The binder covers a surface of RNA 2',3'-cyclic phosphodiesterase where aromatic and aliphatic side chains lie among several arginines, on strands bordered by helices and a lysine-bearing loop. It is a minibinder of 63 residues that lays two helices across this site. All structures and binding effects described here are computed, and none is measured.

Target sequence: MQRRIFIAINLSENAKKELQKYQREWVDLPVRLTKKDNLHFTILFIGYVNDERMVEVCRNIREIAKKHQPFELNFNKICFGPPGKSPRLIWLEGEKSEELVSLKRDIEKIMIVKENDEHVLADIERELKIFIPHITLARIRQIEWKKIAASPLINKKVSIIVQVSGFEVMESELKKGGVEYTILESAALTG

Starting binder: MFTAYELEAIFWLLEQTLAAKILYEYIKEHGGGGDKKEFRKLYRQLESAEEDFLNALEDVKEQ

In the starting model, the binder's first helix sets F11 and W12 against target F45, while its second presents acidic side chains to target R32, R88 and R139. Each step makes one mutation in the current lead, initially this starting design, and is judged against that lead. Residues belong to the binder unless marked as the target's.

The first step, E51→D in the second helix, gives a large predicted loss. E51 forms a salt bridge with target R32, and the variant cannot be placed reliably on the target. Aspartate keeps the charge but is one methylene shorter, so reach may matter here.

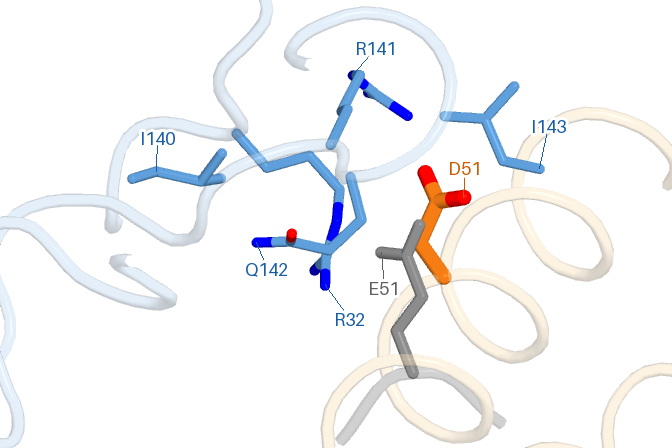
E51→D near target R32, R141 and Q142, with the old side chain in gray, the new one in orange and target residues in blue. Each close-up shows one of several predicted models, with close polar atoms joined by dashes; some don't hold up in repeat predictions, and the text doesn't count them.

In the first helix, L18→Q also brings a large predicted loss. The leucine rests against target L174, a natural hydrophobic partner. Glutamine may suit that spot poorly in this design, but the variant has no dependable bound model to show why.

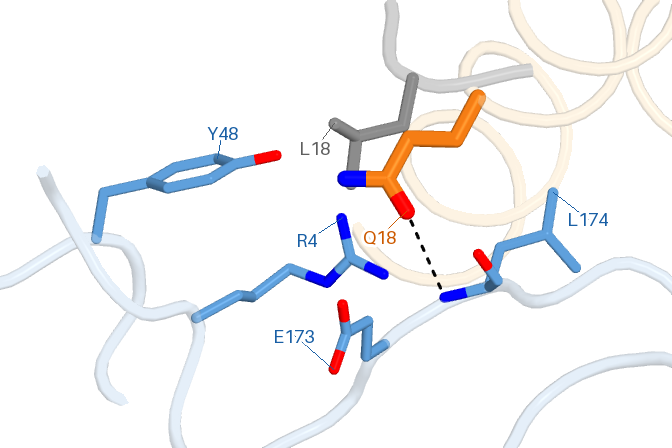
L18→Q beside target R4, Y48 and L174.

A large predicted loss follows W12→A. The tryptophan, on the first helix, lies against target F45 and R139, and its broad ring suits both an aromatic neighbor and a flat cationic one. A methyl group probably cannot fill that space, and the binder's placement becomes uncertain.

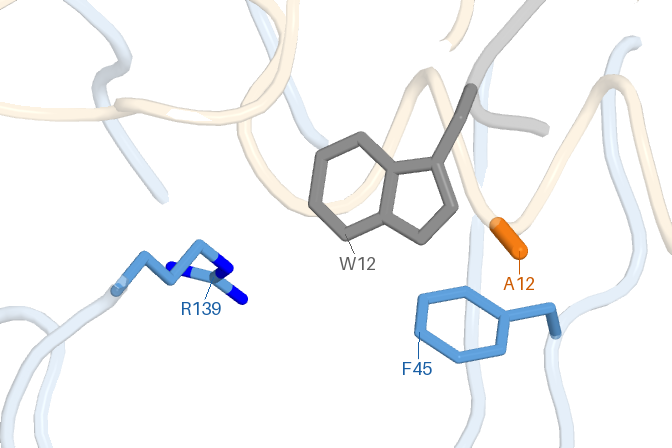
W12→A overlaid on the earlier design's pose, with target F45 and R139.

With K41→H, the predicted loss is again large. K41, on the second helix, only grazes target K176, and the histidine variant yields no trustworthy complex. So faint a contact does not explain the result.

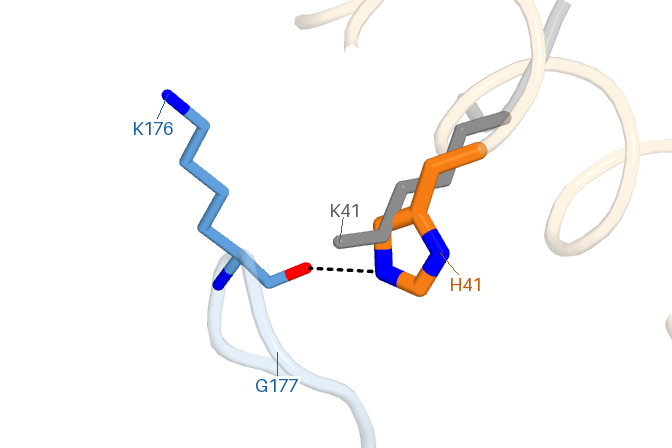
K41→H next to target K176 and G177.

Farther along that helix, N55→E produces a large predicted loss. N55 sits against target R88, so an acid might seem a good match, yet no bound arrangement emerges with confidence. D59 already pairs with that arginine, and another carboxylate may crowd an acidic stretch of the binder. The starting design remains the current lead.

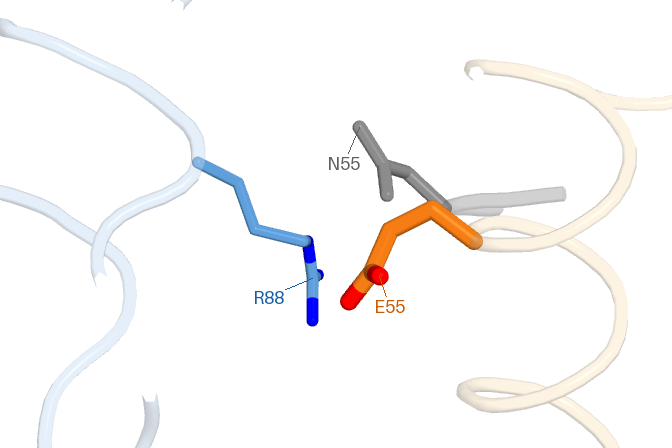
N55→E superimposed on the earlier design's pose, with target R88.

The mutation S48→D yields a predicted gain. Serine at this second-helix position touches target R32 and hydrogen-bonds to target R141, whereas aspartate forms salt bridges with both. E51 meanwhile trades its bridge to target R32 for packing and hydrogen bonds with target Q142, including its backbone. The benefit plausibly comes from placing a negative charge between two arginines, perhaps helped by this rearrangement. D48 is carried forward.

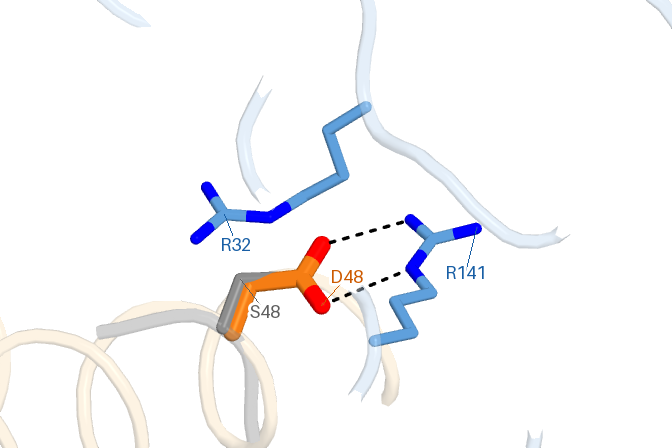
S48→D with target R32 and R141.

Near the amino terminus, T3→G gives a predicted gain as well. Threonine in this loop leans on target D123, while glycine merely brushes target I112. Packing also disappears between M1 and target K114 and between E15 and target R4. These changes do not account for a gain, although extra backbone freedom might. The current lead now holds G3 and D48.

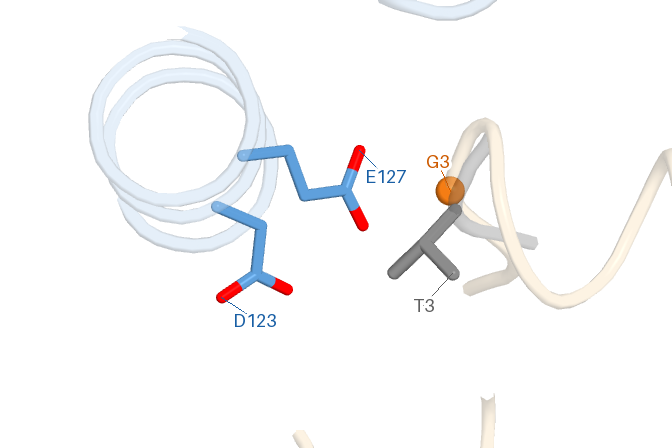
T3→G shown with target D123 and E127.

R44→I results in a predicted loss and is set aside. On the second helix, R44 lies against target R141 despite their like charges, and forms a salt bridge with target E144. Isoleucine removes the repulsion but also the bridge, and scarcely reaches target R141. E51 and N55 each lose a hydrogen bond to target Q142 too. The arginine's contacts apparently outweigh its electrostatic cost.

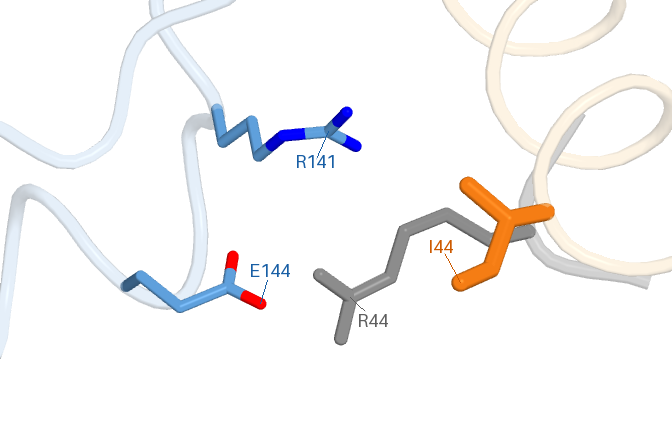
R44→I near target R141 and E144.

For I22→E, the prediction is a large loss. From the first helix, I22 nestles against target L174, K175 and K176, and glutamate hardly touches them, even with two lysines on offer. L42 and Q45 also lose contacts with this segment of the target. The isoleucine probably supplies nonpolar packing that helps seat the loop against both helices, a role that opposite charge does not fill.

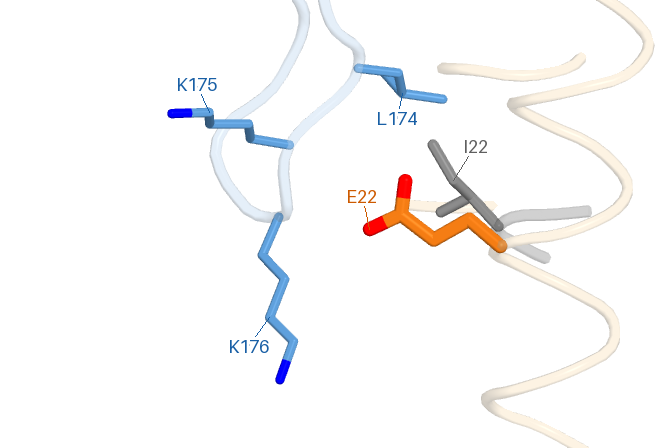
I22→E alongside target L174, K175 and K176.

Early in the first helix, Y5→L leads to a large predicted loss. Tyrosine lies against target E127, and the leucine variant has no well-defined position on the target. A shorter, wholly nonpolar side chain may be a poor neighbor for that carboxylate.

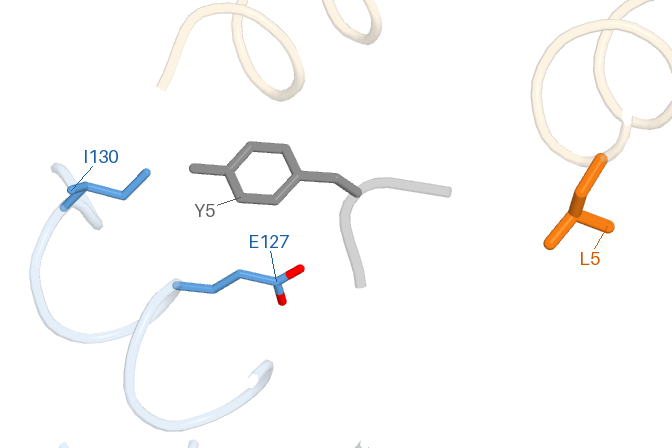
Y5→L laid onto the earlier design's pose, with target E127 and I130.

The step Q45→W incurs a large predicted loss. Glutamine, on the second helix, contacts target L174 and hydrogen-bonds to the backbone of target K175. Tryptophan gives up that bond and spreads along target K175 through G178. Far away, Y5 parts from target E127, L7 from target I112, and the F11 backbone loses its hydrogen bond to target R4. This suggests that the bulky ring shifts the whole binder.

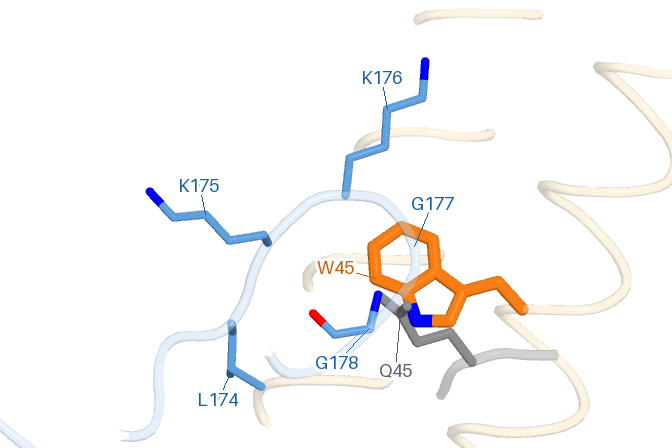
Q45→W with the target segment from L174 to G178.

A predicted gain comes with L14→Q in the first helix. Glutamine preserves leucine's packing against target R4 and Y48 and adds a hydrogen bond to the arginine. Nearby, F11 picks up contact with target G47, and L18 with target R4. An amide seems to suit this partly polar site because it can both pack and accept a hydrogen bond. Q14 joins G3 and D48 in the current lead.

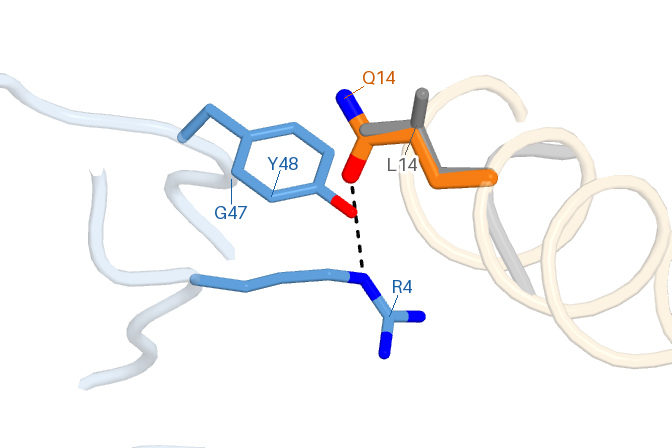
L14→Q among target R4, G47 and Y48.

Y5→K leaves predicted binding about the same, so tyrosine stays. Lysine replaces the ring's packing against target E127 with a salt bridge. Taken with the leucine result, this suggests that the position needs a long side chain with a polar end, aromatic or not.

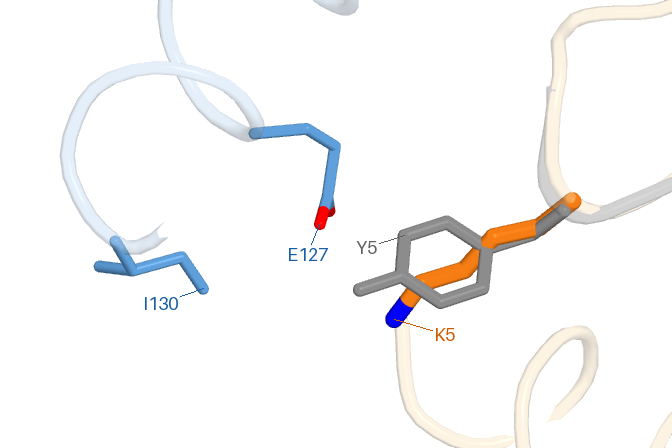
Y5→K beside target E127 and I130.

Little changes in the prediction with E8→A, and E8 is retained. Both side chains contact target F45 from the first helix. The contact therefore probably depends on atoms near the backbone, with little help from the carboxylate.

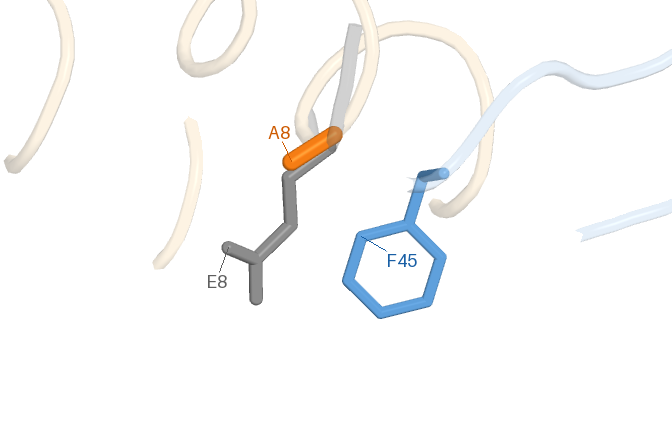
E8→A next to target F45.

L18→E is predicted to be roughly neutral and is not adopted. Leucine now touches target R4 and L174; glutamate keeps the latter contact and hydrogen-bonds to target Y48. In exchange, Q14 loses its bond to target R4 and E15 its packing against target L174, so the effects may cancel. Polarity alone thus cannot explain the earlier loss with glutamine, which was tested in a different lead.

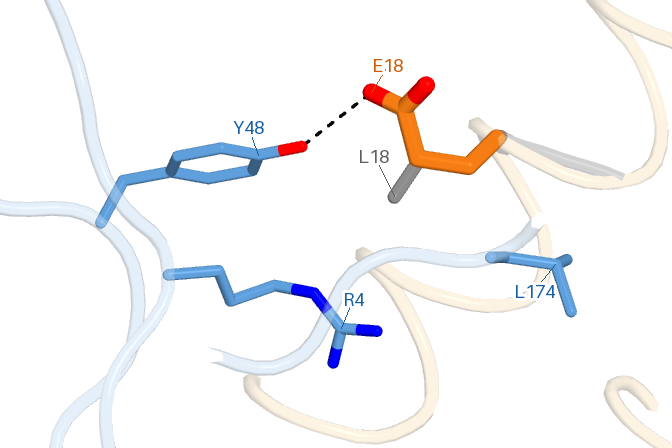
L18→E with target R4, Y48 and L174.

K41→Q makes no appreciable difference to predicted binding, and the current lead stands. Lysine only skims target K176 and G177, whereas glutamine hydrogen-bonds to the backbone of target K176, without evident benefit. The positive charge appears dispensable, and the contrast with histidine may reflect a preference for a flexible chain over a ring.

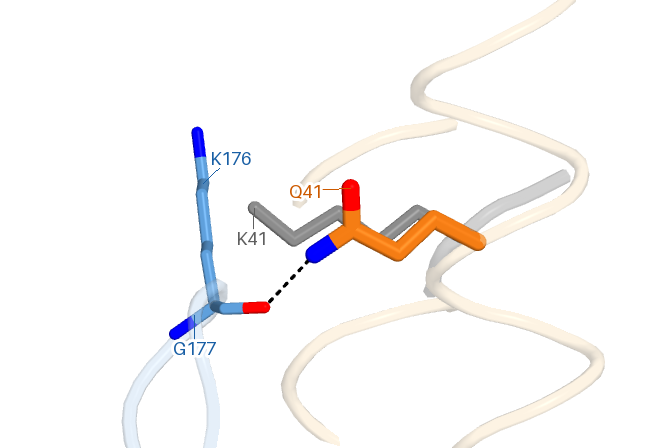
K41→Q near target K176 and G177.

The best design overall combines T3→G, L14→Q and S48→D. It shows a large predicted gain over the start, and its interface is modelled with confidence.

Final binder: MFGAYELEAIFWLQEQTLAAKILYEYIKEHGGGGDKKEFRKLYRQLEDAEEDFLNALEDVKEQ

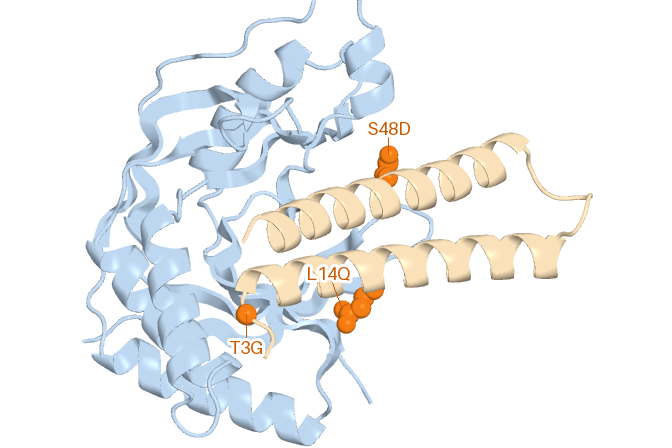
The whole final complex, with the target in pale blue, the binder in pale orange and the side chains that differ from the start as orange spheres.

Against this target, the predictions favor a hydrophobic center with polar partners for the surrounding arginines. On the first helix, aromatic F11 and W12 cover target F45, and nonpolar I22 meets target L174 and the adjoining loop. Q14 and E15 engage target R4, position 5 does best with a long, polar-tipped side chain, and glycine is preferred to threonine at position 3. On the second helix, D48 bridges target R32 and R141, supported by D52 at target R32 and R139 and by E58 and D59 at target R88. Q45 bonds to the target's loop backbone, R44 pairs with target E144, and E51 reaches target Q142.

Alanine at position 8, glutamate at 18 and glutamine at 41 are each tolerated. The predictions argue against shrinking W12 or E51, enlarging Q45, or putting a branched hydrocarbon at 5 or 44, and, in the starting design, against glutamine at 18 or histidine at 41. They reward added negative charge selectively: it helps between the two arginines facing position 48, but is costly at 22 and 55 despite the basic residues nearby.